Fitting a helical minibinder to a basic protein surface

A surface rich in arginine and lysine poses a chemical problem: its long, flexible, positively charged side chains are already well solvated, and a binder must repay them for the water they lose. The bacterial UPF0235 protein E2A64_00925, from Hyphomicrobiales, presented such a surface, spread over strands and loops with exposed backbone groups. Here, every structure and binding outcome was a computational prediction, and none came from an assay.

Target sequence: MTRLEGRIRFEVRLTPNAGRDEVSGLGEDADGKPHLKIRVTAIPEKGKANKALIALLSKSLRVPKGAIAIVSGETNRVKTLEIEGQPAEIETALNELVAG

Starting minibinder, 91 residues: SEERLKEVLEEMLQRAEDFIRKNMPELSTDKIEKMIEKGRRLRVRSFRELKNKFENVMDDFIDKEIKDPKEARPLNILVDKLTDEAKRRLQ

The binder approached through its third and fourth helices. On the third, Glu55, Asp59, Asp60 and Asp63 formed salt bridges across the target's Lys37, Arg39, Arg13 and Arg77. The fourth lay along the target loop from Asn17 to Arg20. Each candidate was compared with the parent sequence, meaning the best design up to that point.

Relative to the parent sequence, the D80P candidate was predicted to bind far worse. The binder's Asp80, in the fourth helix, had formed a salt bridge with the target's Arg39, hydrogen-bonded to the backbone of Gly19 and rested against Arg20. With proline, the complex could not be modelled reliably. Proline lacks both the charge and the backbone NH that a helix uses, so either loss could have contributed.

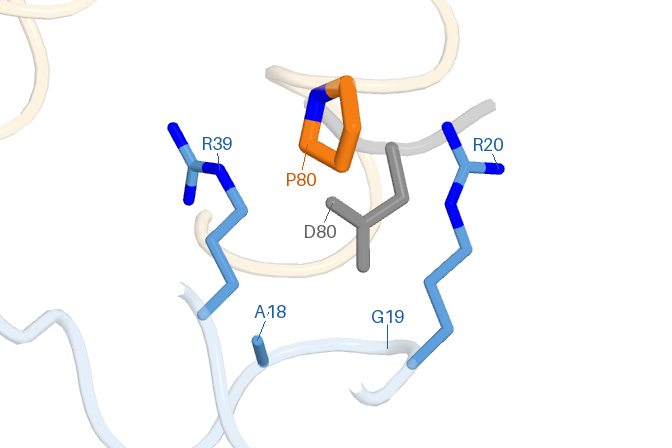
D80P beside target Gly19, Arg20 and Arg39, with the old side chain gray, the new one orange and target residues blue. Throughout, dashed lines are the polar contacts of just the one model drawn; the description keeps to bonds found in a majority of the models.

For N56D together with R73L, the predicted binding outlook was negative. The binder's Asn56, in the third helix, had hydrogen-bonded to the target's Lys37, while Arg73, in the fourth, had hydrogen-bonded to the target's Asn17 and the backbone of Ala18. No dependable binding arrangement emerged, and this candidate alone could not show which mutation was responsible.

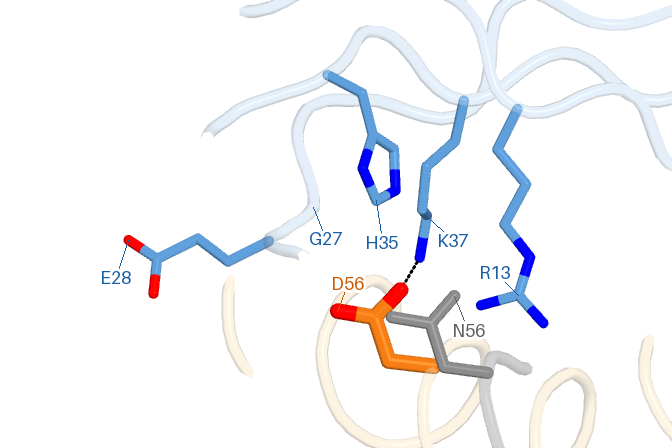
N56D with target Arg13, Glu28 and Lys37.

In silico, the affinity of the D80E variant improved greatly over the parent sequence. Glutamate kept the salt bridge to the target's Arg39 and the hydrogen bond to Gly19, and its contact surface spread from Arg20 to include Gly19 and Arg39. The extra methylene probably let the same charge sit more snugly against the loop. Elsewhere, the binder's Asp59 gained a salt bridge to the target's Arg13, and Lys51 lost one to the target's Glu22. D80E was carried forward.

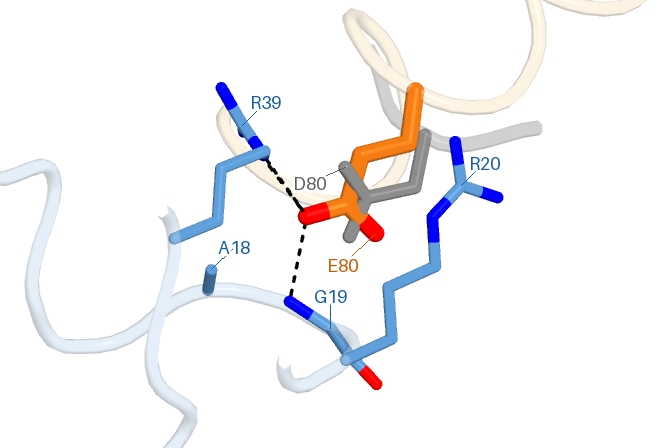
D80E with target Gly19, Arg20 and Arg39.

The D59E mutant was expected to bind about as avidly as the parent sequence. In the third helix, the binder's Asp59 had paired with the target's Arg13 and Arg77 and hydrogen-bonded to Thr15. Glutamate preserved these interactions and also reached Arg39, without evident benefit. Among so many flexible basic partners, either length of acid apparently served, and aspartate was retained.

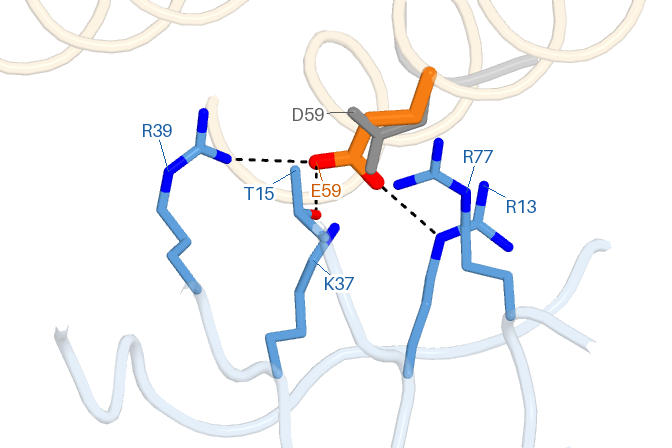
D59E with target Arg13, Thr15, Arg39 and Arg77.

Compared with the parent sequence, R73L on its own was predicted to bind worse. Leucine still lay against the target's Asn17, but its hydrocarbon side chain could not replace arginine's hydrogen bond to the Ala18 backbone. A new contact between the binder's Pro69 and the target's Pro44 evidently did not compensate. R73L might therefore have accounted for the earlier double mutant's decline.

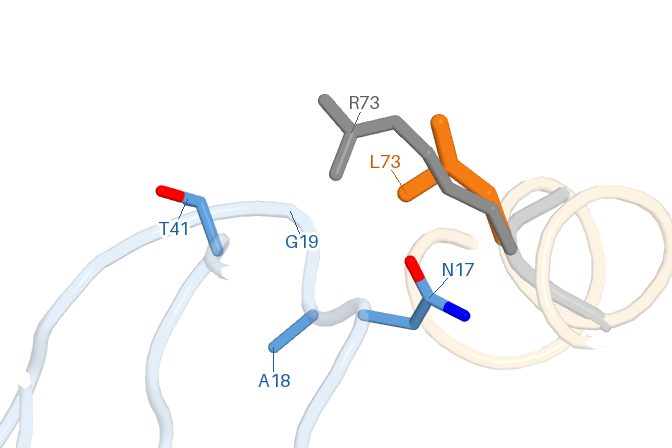
R73L with target Asn17 and Ala18.

The computed outlook for binding with R73Y was negative. Tyrosine leaned on both Asn17 and Ala18 of the target, yet the hydrogen bond to the Ala18 backbone disappeared. Its hydroxyl can donate a hydrogen bond, but the rigid ring presumably could not position it as arginine's flexible chain positioned the guanidinium group.

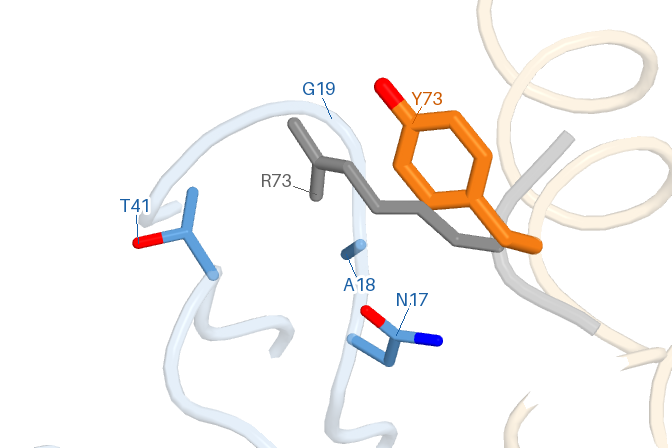
R73Y with target Asn17 and Ala18.

The computed affinity of the E80N variant fell far below that of the parent sequence. The binder's Glu80 had linked the target's Gly19 backbone with Arg39, and asparagine left no credible model of the complex. Because asparagine is nearly the size of the original aspartate but is neutral, the result pointed to the negative charge as the essential feature.

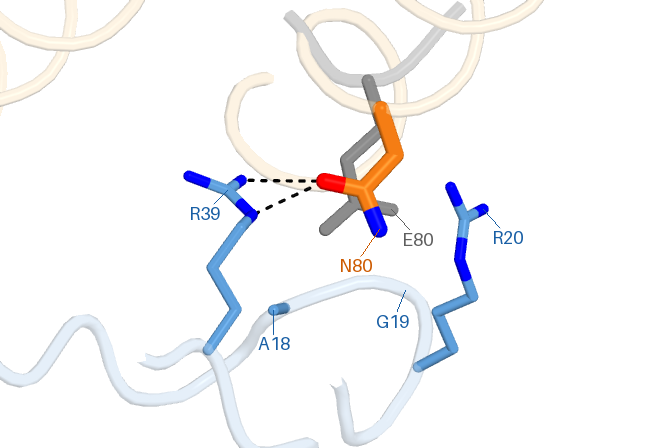
E80N with target Gly19, Arg20 and Arg39.

The R73V mutant was predicted to hold the target less avidly than the parent sequence did. Like leucine, valine kept contact with the target's Asn17 and gave up the hydrogen bond to Ala18. A similar decline with small, medium and aromatic replacements suggested that arginine's polar tip mattered more than its bulk.

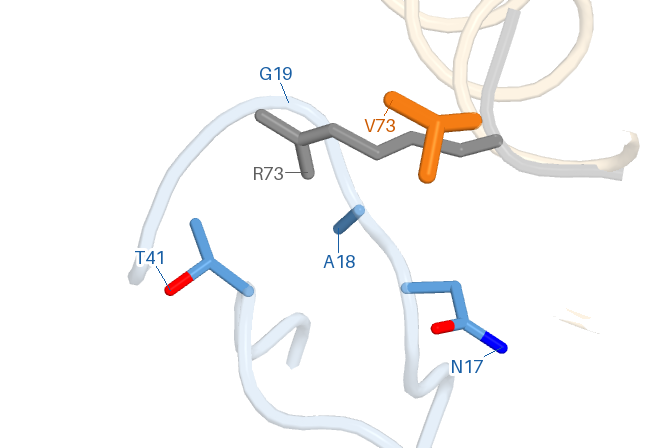
R73V with target Asn17 and Ala18.

Against the parent sequence, E80I was expected to bind far worse. Isoleucine could offer neither glutamate's salt bridge to the target's Arg39 nor its hydrogen bond to Gly19, and the binder's placement became uncertain. Hydrophobic surface seemed no substitute for a carboxylate between the target's Arg20 and Arg39.

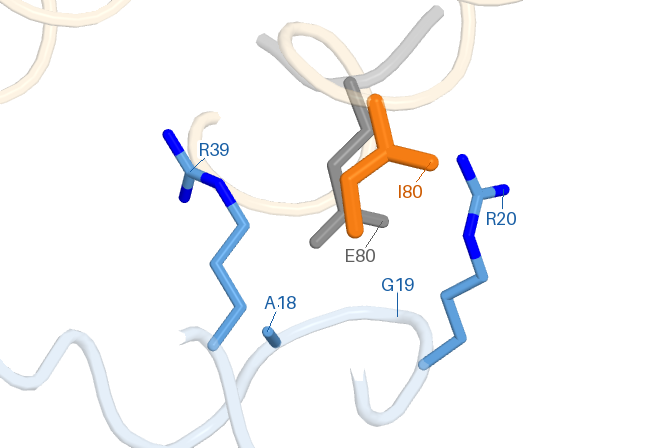
E80I with target Gly19, Arg20 and Arg39.

For T83I, the modelled binding outlook was negative. Neither threonine nor isoleucine at this position in the binder's fourth helix made persistent contact with the target, so the interface contacts did not explain the decline.

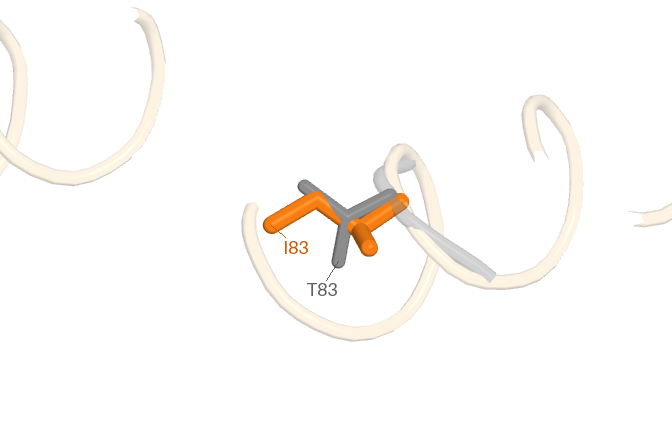
T83I, with no target residue near enough to be drawn.

In silico, the K51S variant's affinity declined sharply from that of the parent sequence. The binder's Lys51, in the third helix, had only grazed the target's Ser24, and serine only grazed Lys37. The binder's Glu55, a helical turn away, stopped resting against Lys37. These small changes hardly explained so large an effect, although removing lysine might have weakened the helix or left the target's nearby Glu22 without a counter-charge.

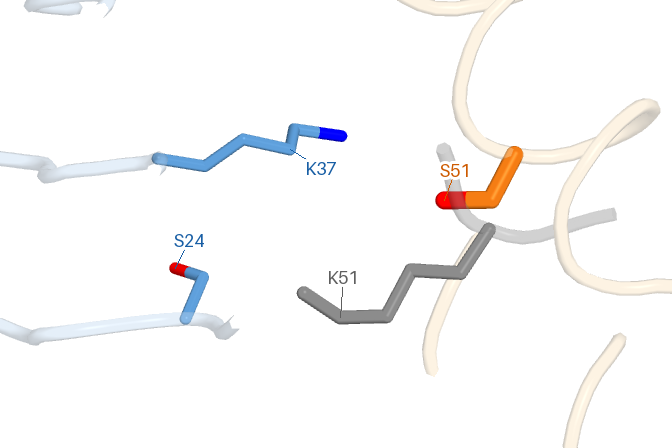
K51S with target Ser24 and Lys37.

The A72M mutant was expected to bind much as the parent sequence did. In the fourth helix, the binder's Ala72 had merely brushed the target's Asn17, and the longer, flexible methionine did no more. The binder's Asn76 gained contact with the target's Ala18, to no apparent advantage, and alanine stayed.

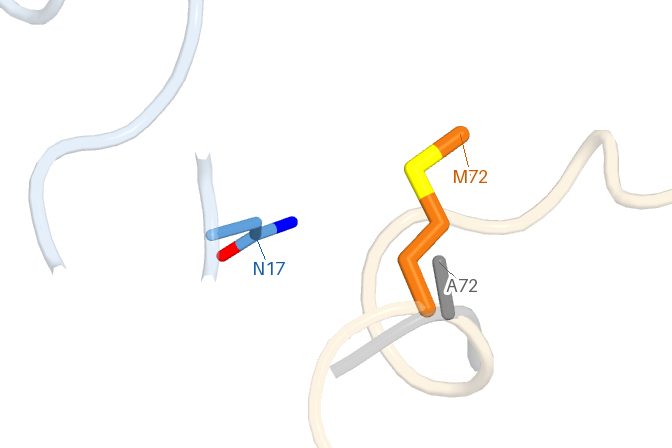
A72M with target Asn17.

Relative to the parent sequence, N76D was predicted to bind far worse. The binder's Asn76, in the fourth helix, had hydrogen-bonded to the backbone of the target's Asn17. Aspartate lost that bond and lay against Thr15, and the whole binder shifted. Its Asp59 lost a hydrogen bond to the target's Thr15, while new bonds formed around its residues 48 to 52. The likely cause was the exchange of an amide, which can donate to a backbone carbonyl, for a carboxylate, which cannot.

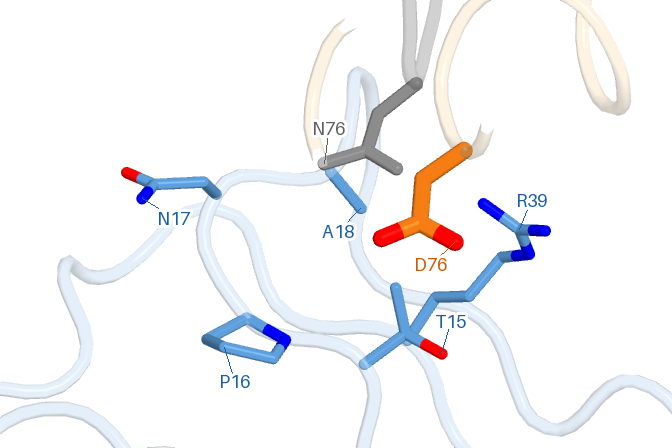
N76D with target Thr15, Asn17 and Arg39.

For N56D together with N76R, the predicted binding outlook was positive. The binder's Asp56 traded asparagine's hydrogen bonds with the target's Lys37 and Glu28 backbone for salt bridges to Lys37 and Arg13. Arg76 gave up asparagine's hydrogen bonds and stretched across the target's Thr15 and Ala18. Meanwhile, the binder's Asp59 switched from Arg13 to Arg39, and Lys51 regained its pairing with the target's Glu22. Better charge matching or broader loop coverage could have helped, but the contributions could not be separated. Both mutations were carried forward.

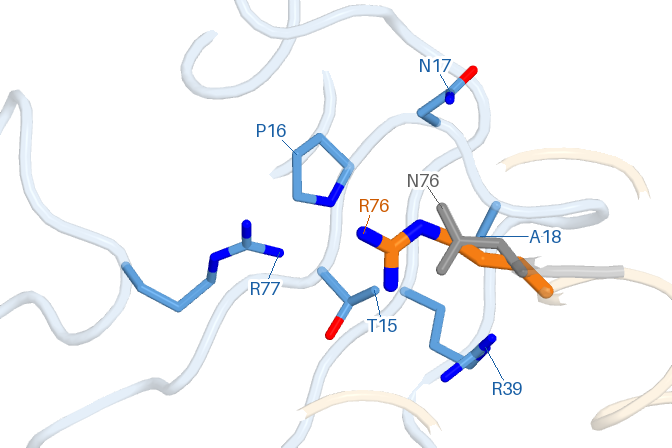
N76R with target Thr15, Ala18 and Arg39.

The modelled affinity of the D56E variant declined relative to the new parent sequence. The binder's Asp56 had paired with both Arg13 and Lys37 of the target, whereas glutamate made only glancing contact with them and with Glu28. The charge was unchanged, so the longer chain probably carried it past the favorable spot.

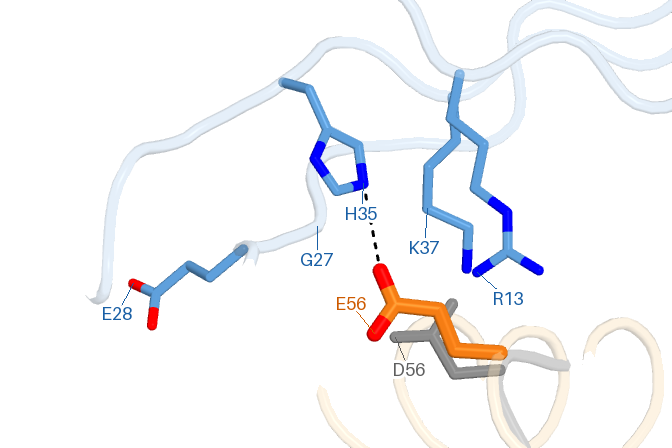
D56E with target Arg13, Glu28 and Lys37.

The A72I mutant was predicted to bind more avidly than the parent sequence. Isoleucine settled against the target's Asn17, which alanine had scarcely reached. The binder's Arg76 also came to rest on Asn17, though it now lay near the like-charged Arg39 of the target, and the backbone of the binder's Pro69 lost a hydrogen bond to Asn17. Bulk branching close to the helix may have filled the gap better than methionine's flexible chain, although methionine was tried in an earlier parent. A72I was carried forward.

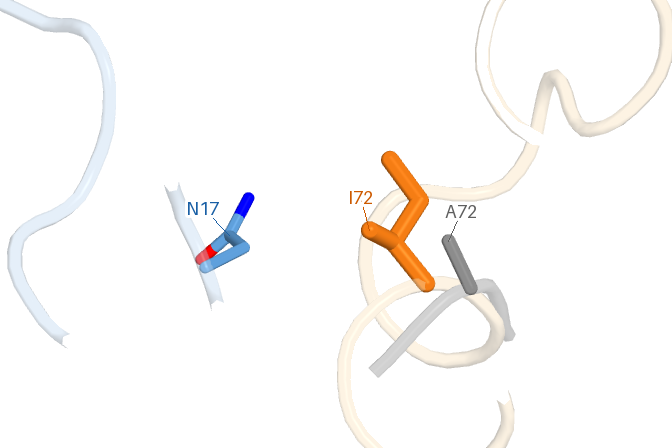
A72I with target Asn17.

Compared with the parent sequence, P69Q was expected to bind about the same. The binder's Pro69, in the fourth helix, no longer had a lasting partner on the target, and glutamine only skimmed Asn17. The position appeared peripheral, and proline was kept.

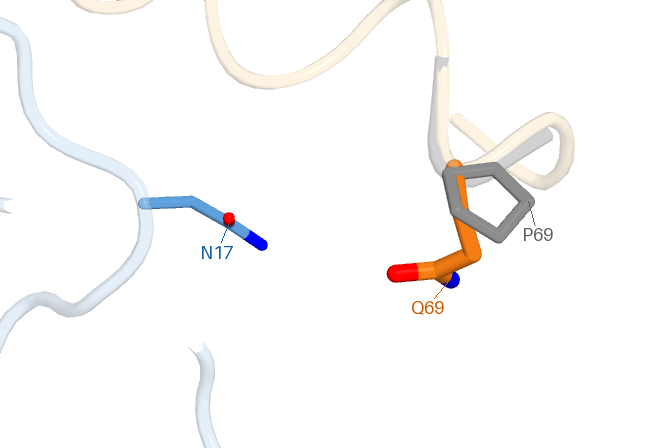
P69Q with target Asn17.

When R73Y was introduced into this later parent sequence, its computed binding outlook was negative. The binder's Arg73 had by then formed hydrogen bonds with the target's Asn17 and the backbones of Ala18 and Thr41. Tyrosine lost them all and simply lay on Ala18 and Gly19, while the binder's Ile72 lost its contact with Asn17. Ring packing again seemed a poor exchange for hydrogen bonds.

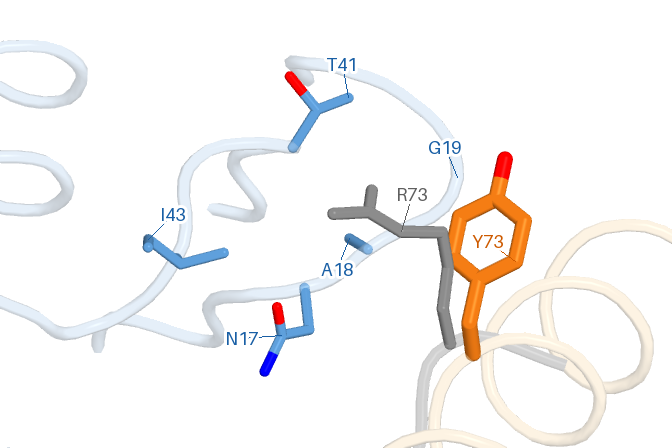
R73Y with target Asn17, Ala18, Gly19 and Thr41.

The best design overall combined N56D, A72I, N76R and D80E. It was predicted to bind far better than the starting minibinder, through a confidently modelled interface.

Final sequence: SEERLKEVLEEMLQRAEDFIRKNMPELSTDKIEKMIEKGRRLRVRSFRELKNKFEDVMDDFIDKEIKDPKEIRPLRILVEKLTDEAKRRLQ

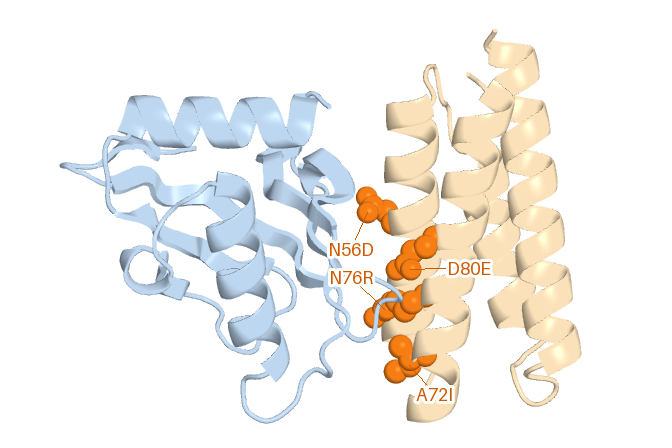
The final complex, with the target pale blue, the binder pale orange and side chains that differ from the start as orange spheres.

The predictions favored a binder that met the target's basic residues with well-placed acids. Binder position 80 depended on a carboxylate, preferably glutamate, to engage the target's Arg39 and Gly19 backbone. Position 56 suited aspartate better than glutamate between the target's Arg13 and Lys37, while position 59 accepted either. The binder's Glu55, Asp60, Asp63 and Asp84 completed the modelled salt bridges to Lys37, Arg13, Arg77 and Arg20, though they were never varied. Lysine at binder position 51, opposite the target's Glu22, was worth keeping.

Along the target's Asn17 loop, the predictions favored hydrogen-bond donors and close packing: arginine at binder position 73, isoleucine at 72, and arginine at 76, the last supported only in combination with Asp56. They disfavored an uncharged residue at 80, a hydrophobic or aromatic one at 73, serine at 51, isoleucine at 83 and aspartate at 76. Even on this basic surface, negative charge was predicted to help only where it could meet a positive partner at the right distance.